Client: The target is a nucleotidyl transferase AbiEii/AbiGii toxin family protein from an Actinomycetes bacterium: MARQRTQPRFDPYGTLAALERERVTYIVIGAFARVIHGADEITRGIDLTPSTREENLRRLDLALEAINANRPDGREPSLQTTDFDAERVVEVSSDFGEVKIVPYPEGTRGYDDLRRAVTREPIGHGLRPSIASPGDLARMLSALGRERDIPKLLAMRRLIELDRGWTIER

The starting binder is a nanobody, numbered sequentially along its chain: EVQLQASGGGLVQPGGSLRLSCAASGIILSDALVSWYRQAPGKQREVVATILNNGSTHYQDSVEGRFTISRDMAKNTVYLQMNSLKPEDTAVYFCNALVIGRSIGSYWGQGTQVTVSS

In silico complex, binder last:
């Protein structure tokens, strides 16, 4: 009987390190971004909004190759040739967990919209990725219009208050 | 300048009903996630009911089936209809509007007292 071995679990450091190594321009969104801002959620993947410039998509494809990321059918991601109007979310599985590429999250105009309010957050391991603001994360959740997301939106209310009023009187 | 005005609280017997109103100026409530919160003496403020800008609703388990959140877009007002009231519903009730969009913010109304007592 094989001994229980630790299955690879979600390791955001591996994914983000590969993106930084290839100098990909991206913004972390979704549940992982909310957790970085202090939300109490469990996530098994990273959602990203990349710049859709041709060169950046090339760099992103290289980073995804480096972490052995594949689509559900086993194909390479091939983001350079993906029609994002037809495939709004590209989901891949990698050595470090799931990655969702979402160039145009609901309620946004994509990278150029979100970048106006990003913050660079230290998450350890020398990494400081660009994270969507609490307000923009709430905007994306709200645009989905799902009742099941209401508790997440209520949790974001506090984070939005902290972001707007995080000036502690001395 | 954003203002939320909560009203409609009062003293009522168990089993009775009240309707709370949260009227807004300076924001459009149909662009907001609007919640009613309550805070009983010595307890933390808790969310009771929420309505999304698309009309979807969510309720705390203890009030589901008894409370109904609704809105009147023409009056820029959100309501909380409270039926089958229990002593445990006694609290100060607050409305909150979370504006989501280009102008992002959280706004609180002043509280209105609800007392359920025989």
């Amino acid at each position: 009987m094989a001994r229980q071995r630790t299955q690879p679990r979600f390791d955001p450091y591996g994914t983000l390190a590969a993106l930084e190594r290839e100098r990909v321009t991206y913004i972390v969104i979704g549940a992982f971004a909310r957790v970085i801002h202090g939300a109490d959620e469990i996530t098994r993947g990273i959602d990203l909004t990349p710049s859709t410039r041709e060169e950046n998509l090339r760099r992103l494809d290289l980073a995804l190759e480096a972490i052995n990321a594949n689509r559900p059918d086993g194909r390479e991601p091939s983001l350079q040739t993906t029609d994002f109007d037809a495939e709004r979310v590209v989901e891949v599985s990698s050595d470090f967990g799931e990655v969702k590429i979402v160039p145009y999250p609901e309620g946004t105009r994509g990278y150029d919209d979100l970048r106006r309010a990003v913050t660079r957050e230290p998450i350890g391991h020398g990494l400081r990725p660009s994270i969507a603001s609490p307000g923009d994360l709430a905007r994306m959740l709200s645009a989905l219009g799902r009742e099941r997301d209401i508790p997440k939106l209520l949790a974001m209310r506090r984070l939005i208050e902290l972001d707007r009023g995080w000036t502690i009187e001395r | 300048e954003v203002q939320l005005q909560a009203s409609g609280g009062g003293l009522v017997q168990p089993g009775g009903s009240l309707r709370l109103s949260c009227a807004a100026s300076g924001i459009i409530l149909s662009d907001a996630l609007v919640s009613w919160y309550r805070q009983a003496p010595g307890k933390q403020r808790e969310v009771v009911a929420t309505i999304l800008n698309n009309g979807s609703t969510h309720y705390q388990d203890s009030v589901e089936g008894r409370f109904t959140i609704s809105r009147d877009m023409a009056k820029n007002t959100v309501y909380l209809q409270m039926n089958s009231l229990k002593p445990e519903d006694t609290a100060v009730y607050f409305c909150n509007a979370l504006v989501i969009g280009r102008s992002i913010g959280s706004y609180w109304g002043q509280g209105t007292q609800v007392t359920v007592s025989s």

How does it sit?

Consultant: Every structure and change in binding here is predicted rather than measured. The nanobody covers a mostly helical patch. CDR2 meets the target from Gly145 to Pro151, CDR1's Leu33 rests on target Leu153, and CDR3 reaches from target Gly135 to Arg164. In the framework, Val47 touches target Leu154, while Tyr37 and Trp108 hydrogen-bond to target Arg157 and Glu161, respectively.

Client: The first trial makes S56R and L98V in the binder. Is that worse at binding?

Consultant: Yes, it is predicted to be far worse. Ser56 originally lies against target Glu147, and Leu98 against target Arg157. The variant has no reliable pose, so contacts cannot explain the loss. The starting design remains the baseline.

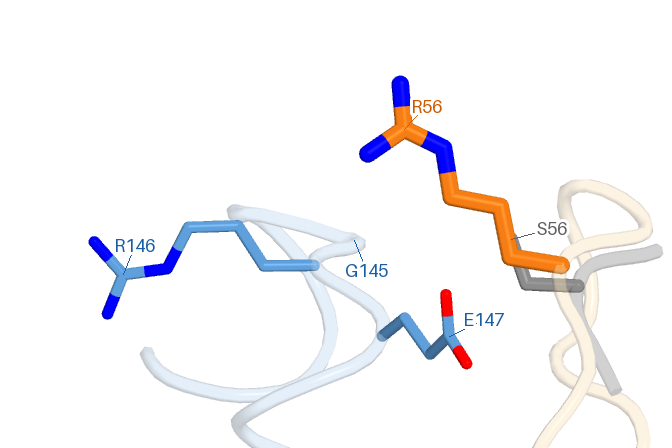
S56R near target Gly145 and Glu147, with the old side chain gray, the new one orange and target residues blue. Only one of the repeated predictions is pictured each time, with dashes for its possible hydrogen bonds; the text follows the consensus of the predictions, so the two can differ.

Client: Is L52M with S56T a stronger or weaker binder?

Consultant: Stronger, as modelled, and both mutations enter the baseline. Met52 keeps leucine's contacts with target Gly145 and Ile150 and adds Ser142, perhaps through its longer, flexible chain. Thr56 stays against target Glu147, which binder His58 now also touches.

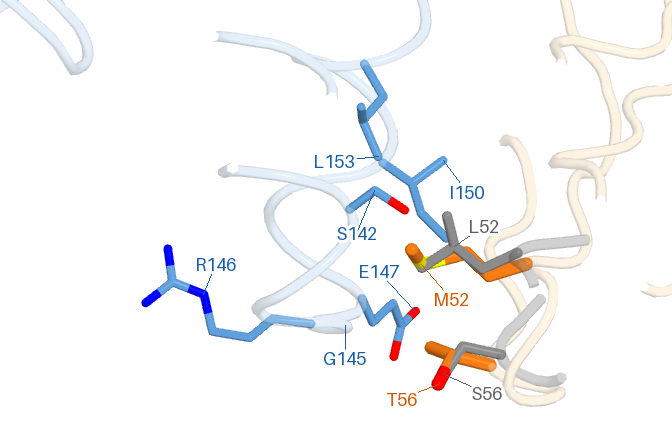
L52M and S56T beside target Ser142, Gly145, Glu147 and Ile150.

Client: Do H58K and G105A enhance binding?

Consultant: Yes, predicted binding improves, and both carry forward. Lys58 meets target Glu147, Ile150 and Pro151 just as histidine does, while position 105 goes from grazing target Arg164 to grazing Ile160. These contacts leave the gain unexplained.

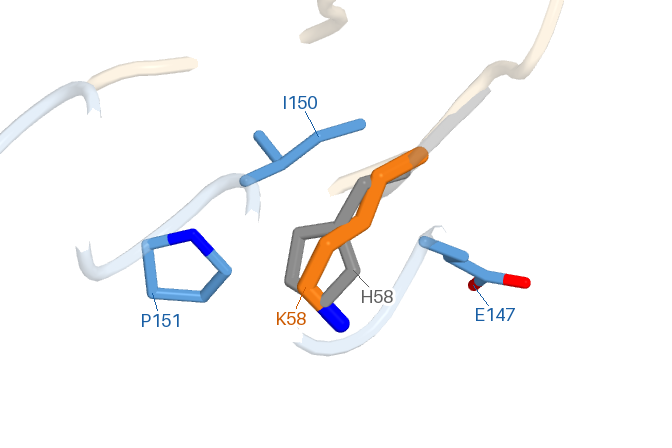
H58K beside target Glu147, Ile150 and Pro151.

Client: Does the K58L and N96Y variant lose affinity?

Consultant: Yes, the computed loss is large. In the baseline, Lys58 sits on that same patch, and Asn96 only brushes target Arg157 and Glu161. Tyrosine adds considerable bulk, but the variant cannot be placed confidently, so the cause is unclear.

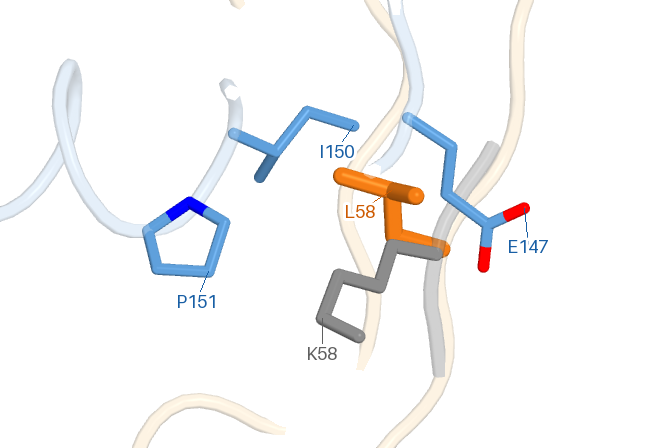
K58L laid onto the earlier design's pose, near target Glu147, Ile150 and Pro151.

Client: Should S103D with S106D raise or reduce affinity?

Consultant: It is expected to reduce it. Position 103 skims target Gly135 either way. Ser106 hydrogen-bonds to target Glu161, whereas Asp106 forms a salt bridge with target Arg157 instead. A carboxylate may be unwelcome so near that glutamate.

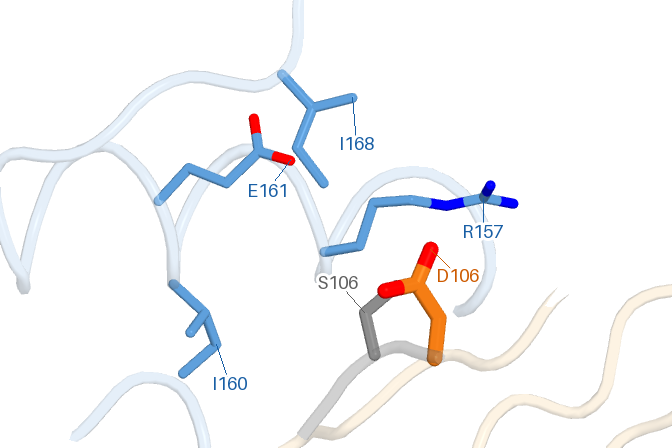
S106D beside target Arg157, Ile160 and Glu161.

Client: What do I100L and A105F do to the strength of the complex?

Consultant: They weaken it in the prediction. Ile100 nestles against target Ala138, Arg139 and Ser142, while leucine makes only glancing contacts, suggesting that branching matters here. Phe105 merely trades alanine's faint touch on target Ile160 for one on Arg164.

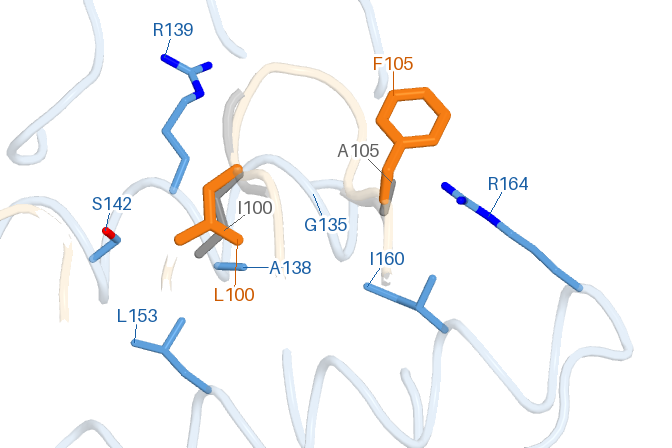
I100L and A105F near target Ala138, Ser142, Ile160 and Arg164.

Client: Is S103D with I104L worse than the baseline?

Consultant: No, it is predicted to bind better and becomes the baseline. Leu104 keeps target Ala138 and Ile160, exchanging Gly135 and a backbone hydrogen bond to Arg164 for Pro134 and Met156. Binder Arg102 also gains contact with target Ala117. Asp103 loses serine's slight touch on target Gly135, so a better nonpolar fit at 104 is plausible, though neither mutation is isolated.

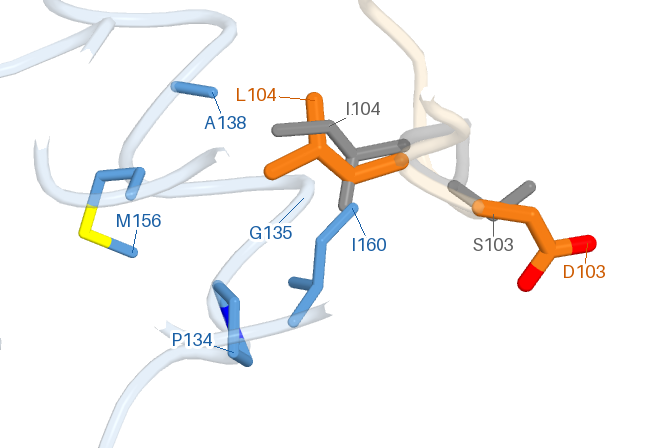
I104L and S103D near target Pro134, Ala138, Met156 and Ile160.

Client: Do R102K and S106I make a stronger or weaker binder?

Consultant: Weaker, by prediction. Arg102 forms salt bridges with target Asp113 and Asp136 and hydrogen-bonds to the Asp113 backbone. Of these, lysine keeps only the Asp113 bridge. Ile106 lies against target Arg157, Ile160 and Glu161 but lacks serine's hydrogen bond. Either polar loss could matter.

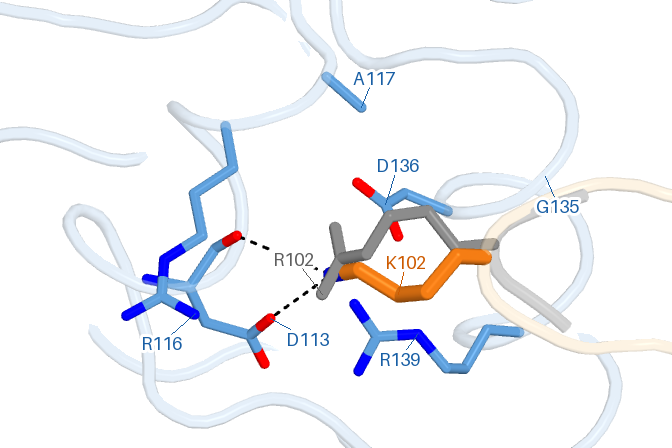
R102K among target Asp113, Ala117, Asp136 and Arg139.

Client: Does T56V with K58H enhance binding?

Consultant: No, modelled binding is about the same, so the baseline stays. Valine still touches target Glu147 but lacks the hydroxyl that Thr56 now offers to the target's Gly145 backbone. His58 covers the same residues as lysine.

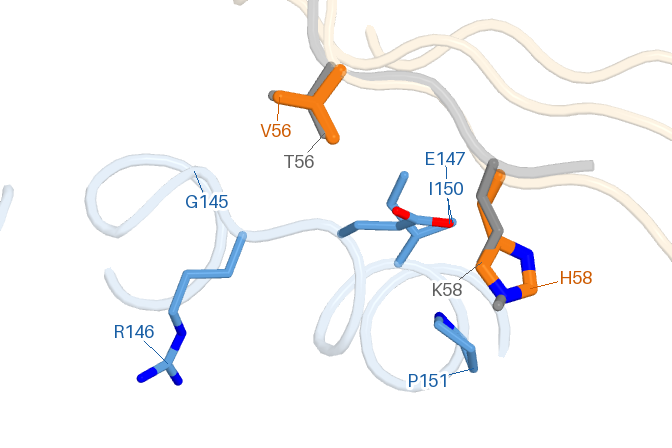
K58H and T56V beside target Gly145, Glu147 and Ile150.

Client: Is affinity lost with D31N and K58H?

Consultant: No, predicted affinity is preserved, and the baseline is unchanged. Neither residue at 31 holds a lasting target contact. His58 keeps lysine's packing and adds a hydrogen bond to target Glu147, so a positive charge at 58 seems unnecessary.

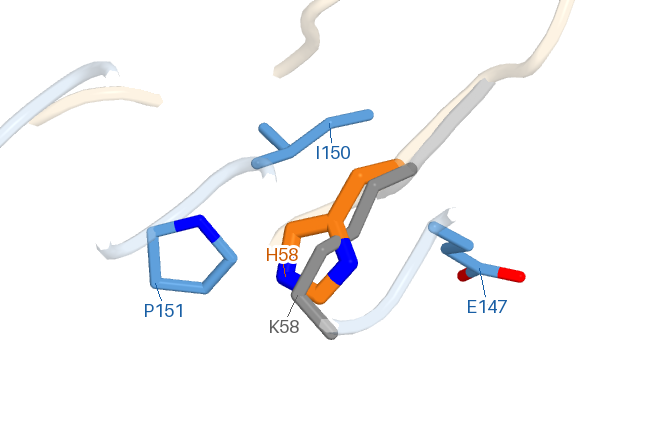
K58H beside target Glu147, Ile150 and Pro151.

Client: Are N54Y and L104T expected to enhance or reduce affinity?

Consultant: They are expected to reduce it sharply. Tyr54 touches target Ala143 in place of asparagine's hydrogen bond to the Gly145 backbone. The smaller, polar Thr104 bonds to the target's Gly135 backbone but leaves Pro134, Ala138 and Met156. Binder Arg102 also loses contacts, including its bridge to target Asp136.

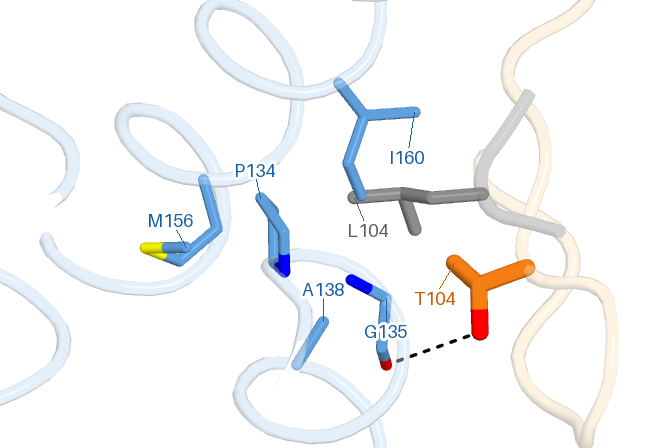
L104T near target Pro134, Gly135, Met156 and Ile160.

Client: How do I100R and S106E affect the complex?

Consultant: They greatly weaken it, as computed. Charges replace Ile100, which sits by target Arg139, and Ser106, which bonds to target Glu161. Like-charge repulsion is possible at both sites, but there is no dependable pose to support that inference.

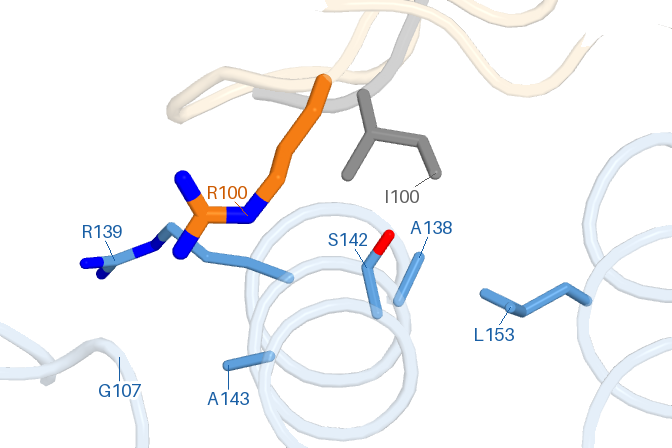
I100R near target Ala138, Arg139 and Ser142.

Client: Is the L104F and S106M variant worse at binding?

Consultant: Yes, far worse in the prediction. Phe104 loses leucine's contacts with target Pro134 and Met156. Met106 touches target Arg157, Glu161 and Trp166, but the hydrogen bonds from binder Ser106 and Trp108 to that glutamate both vanish, possibly leaving its charge poorly satisfied.

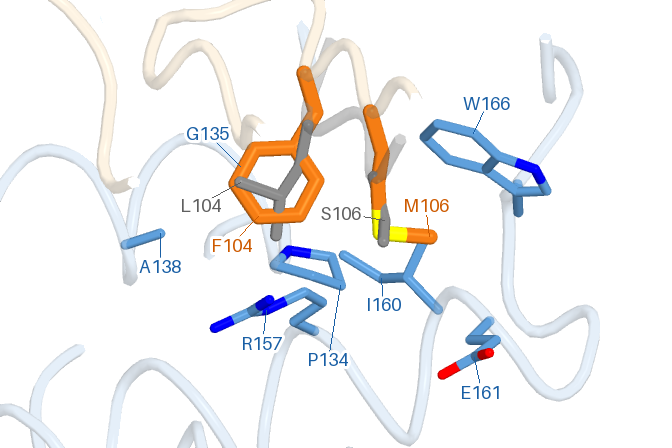
L104F and S106M near target Ala138, Ile160, Glu161 and Trp166.

Client: Is N54S with S106R stronger or weaker?

Consultant: Much weaker, as modelled, and the pose changes. The old hydrogen bonds to target Gly145 and Glu161 are gone. Ser54 now touches target Pro122, and Arg106 pairs with target Asp40. That salt bridge belongs to a different arrangement and says little about the original site.

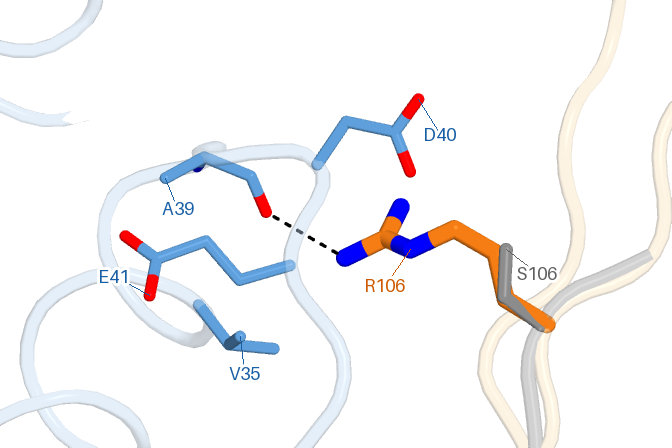
S106R near target Ala39 and Asp40, with the old binder laid onto the new pose.

Client: Do L98I and L104A improve binding?

Consultant: No, they reduce predicted binding. Position 98 stays against target Arg157, but Ala104 retains only target Ile160, probably being too short to reach the rest. Despite a new backbone hydrogen bond from binder Gly101 to target Gly135, Ile100 loses target Ser142 and Arg102 loses its bridge to target Asp136.

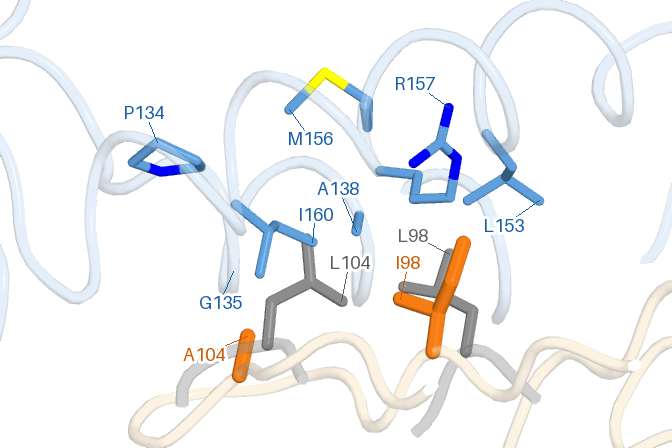
L104A and L98I near target Met156, Arg157 and Ile160.

Client: Does S35L with L98I lose affinity?

Consultant: Yes, a large loss is predicted. Ile98 again keeps target Arg157, and Leu35 presses on target Leu154, which serine hardly reaches. Although some contacts appear elsewhere, binder Val47, Met52 and Lys58 lose target Leu154, Ser142 and Pro151, respectively. The added bulk may displace its neighbours.

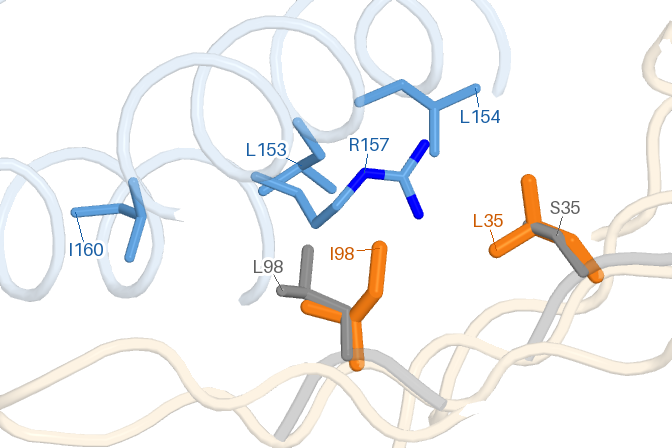
L98I and S35L beside target Leu153, Leu154 and Arg157.

Client: Would R102K with L104F be affinity-enhancing or affinity-reducing?

Consultant: It is expected to be reducing. Here Phe104 keeps all of leucine's partners and adds target Gly135 and a backbone hydrogen bond to Arg164. Lys102 has no stable contact, so losing arginine's salt bridges is a plausible cause.

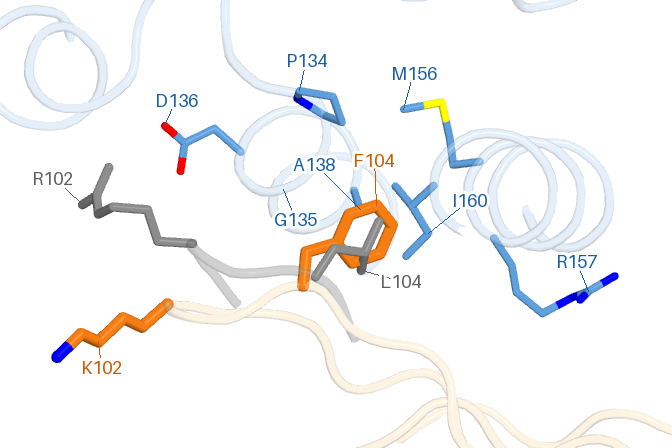
L104F and R102K near target Pro134, Asp136 and Met156.

Client: What do R102N and L104I do to binding strength?

Consultant: They weaken it greatly in the model. Short, neutral Asn102 only grazes target Arg139, abandoning both aspartates. Ile104 regains the backbone bond to target Arg164 but loses Pro134, Ala138 and Met156. A new salt bridge from binder Asp103 to target Arg164 apparently cannot compensate.

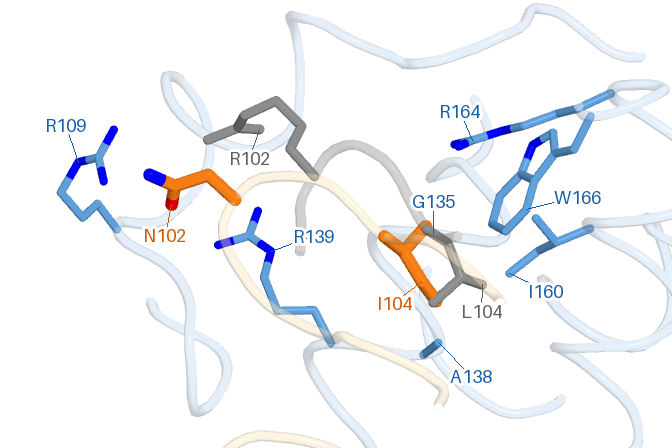
L104I and R102N near target Gly135, Arg139, Ile160 and Arg164.

Client: Which design comes out best?

Consultant: The one carrying L52M, S56T, H58K, S103D, I104L and G105A, predicted to bind far better than the start: EVQLQASGGGLVQPGGSLRLSCAASGIILSDALVSWYRQAPGKQREVVATIMNNGTTKYQDSVEGRFTISRDMAKNTVYLQMNSLKPEDTAVYFCNALVIGRDLASYWGQGTQVTVSS

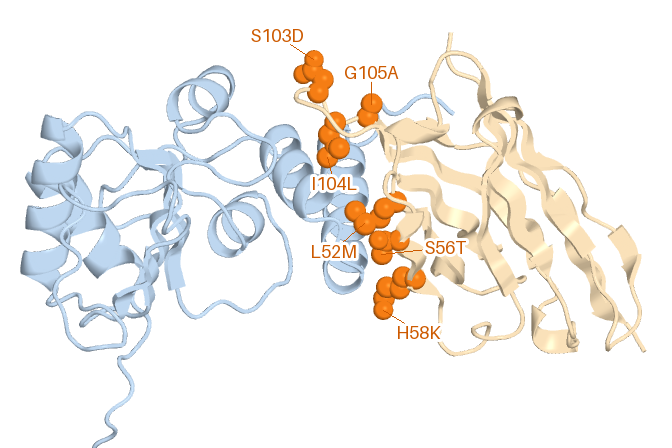
The whole final complex, with the target pale blue, the binder pale orange and side chains that differ from the start as orange spheres.

Client: What does this target want from a binder?

Consultant: The mutations come in pairs, so individual preferences are inferences. In CDR3, the predictions favor isoleucine at 100, arginine at 102 to span target Asp113 and Asp136, leucine at 104 for the nonpolar patch around target Met156, and a small hydrogen-bond donor, serine, at 106 for target Glu161.

In CDR2, they favor flexible, nonpolar Met52, with Asn54 bonding to the target backbone. They tolerate threonine or valine at 56 and lysine or histidine at 58. Binder Tyr37, Leu98 and Trp108 complete the interface around target Arg157.

They disfavor bulk at 35, shorter side chains at 102, small or polar ones at 104, and charged or large hydrophobic ones at 106, even when these create new contacts.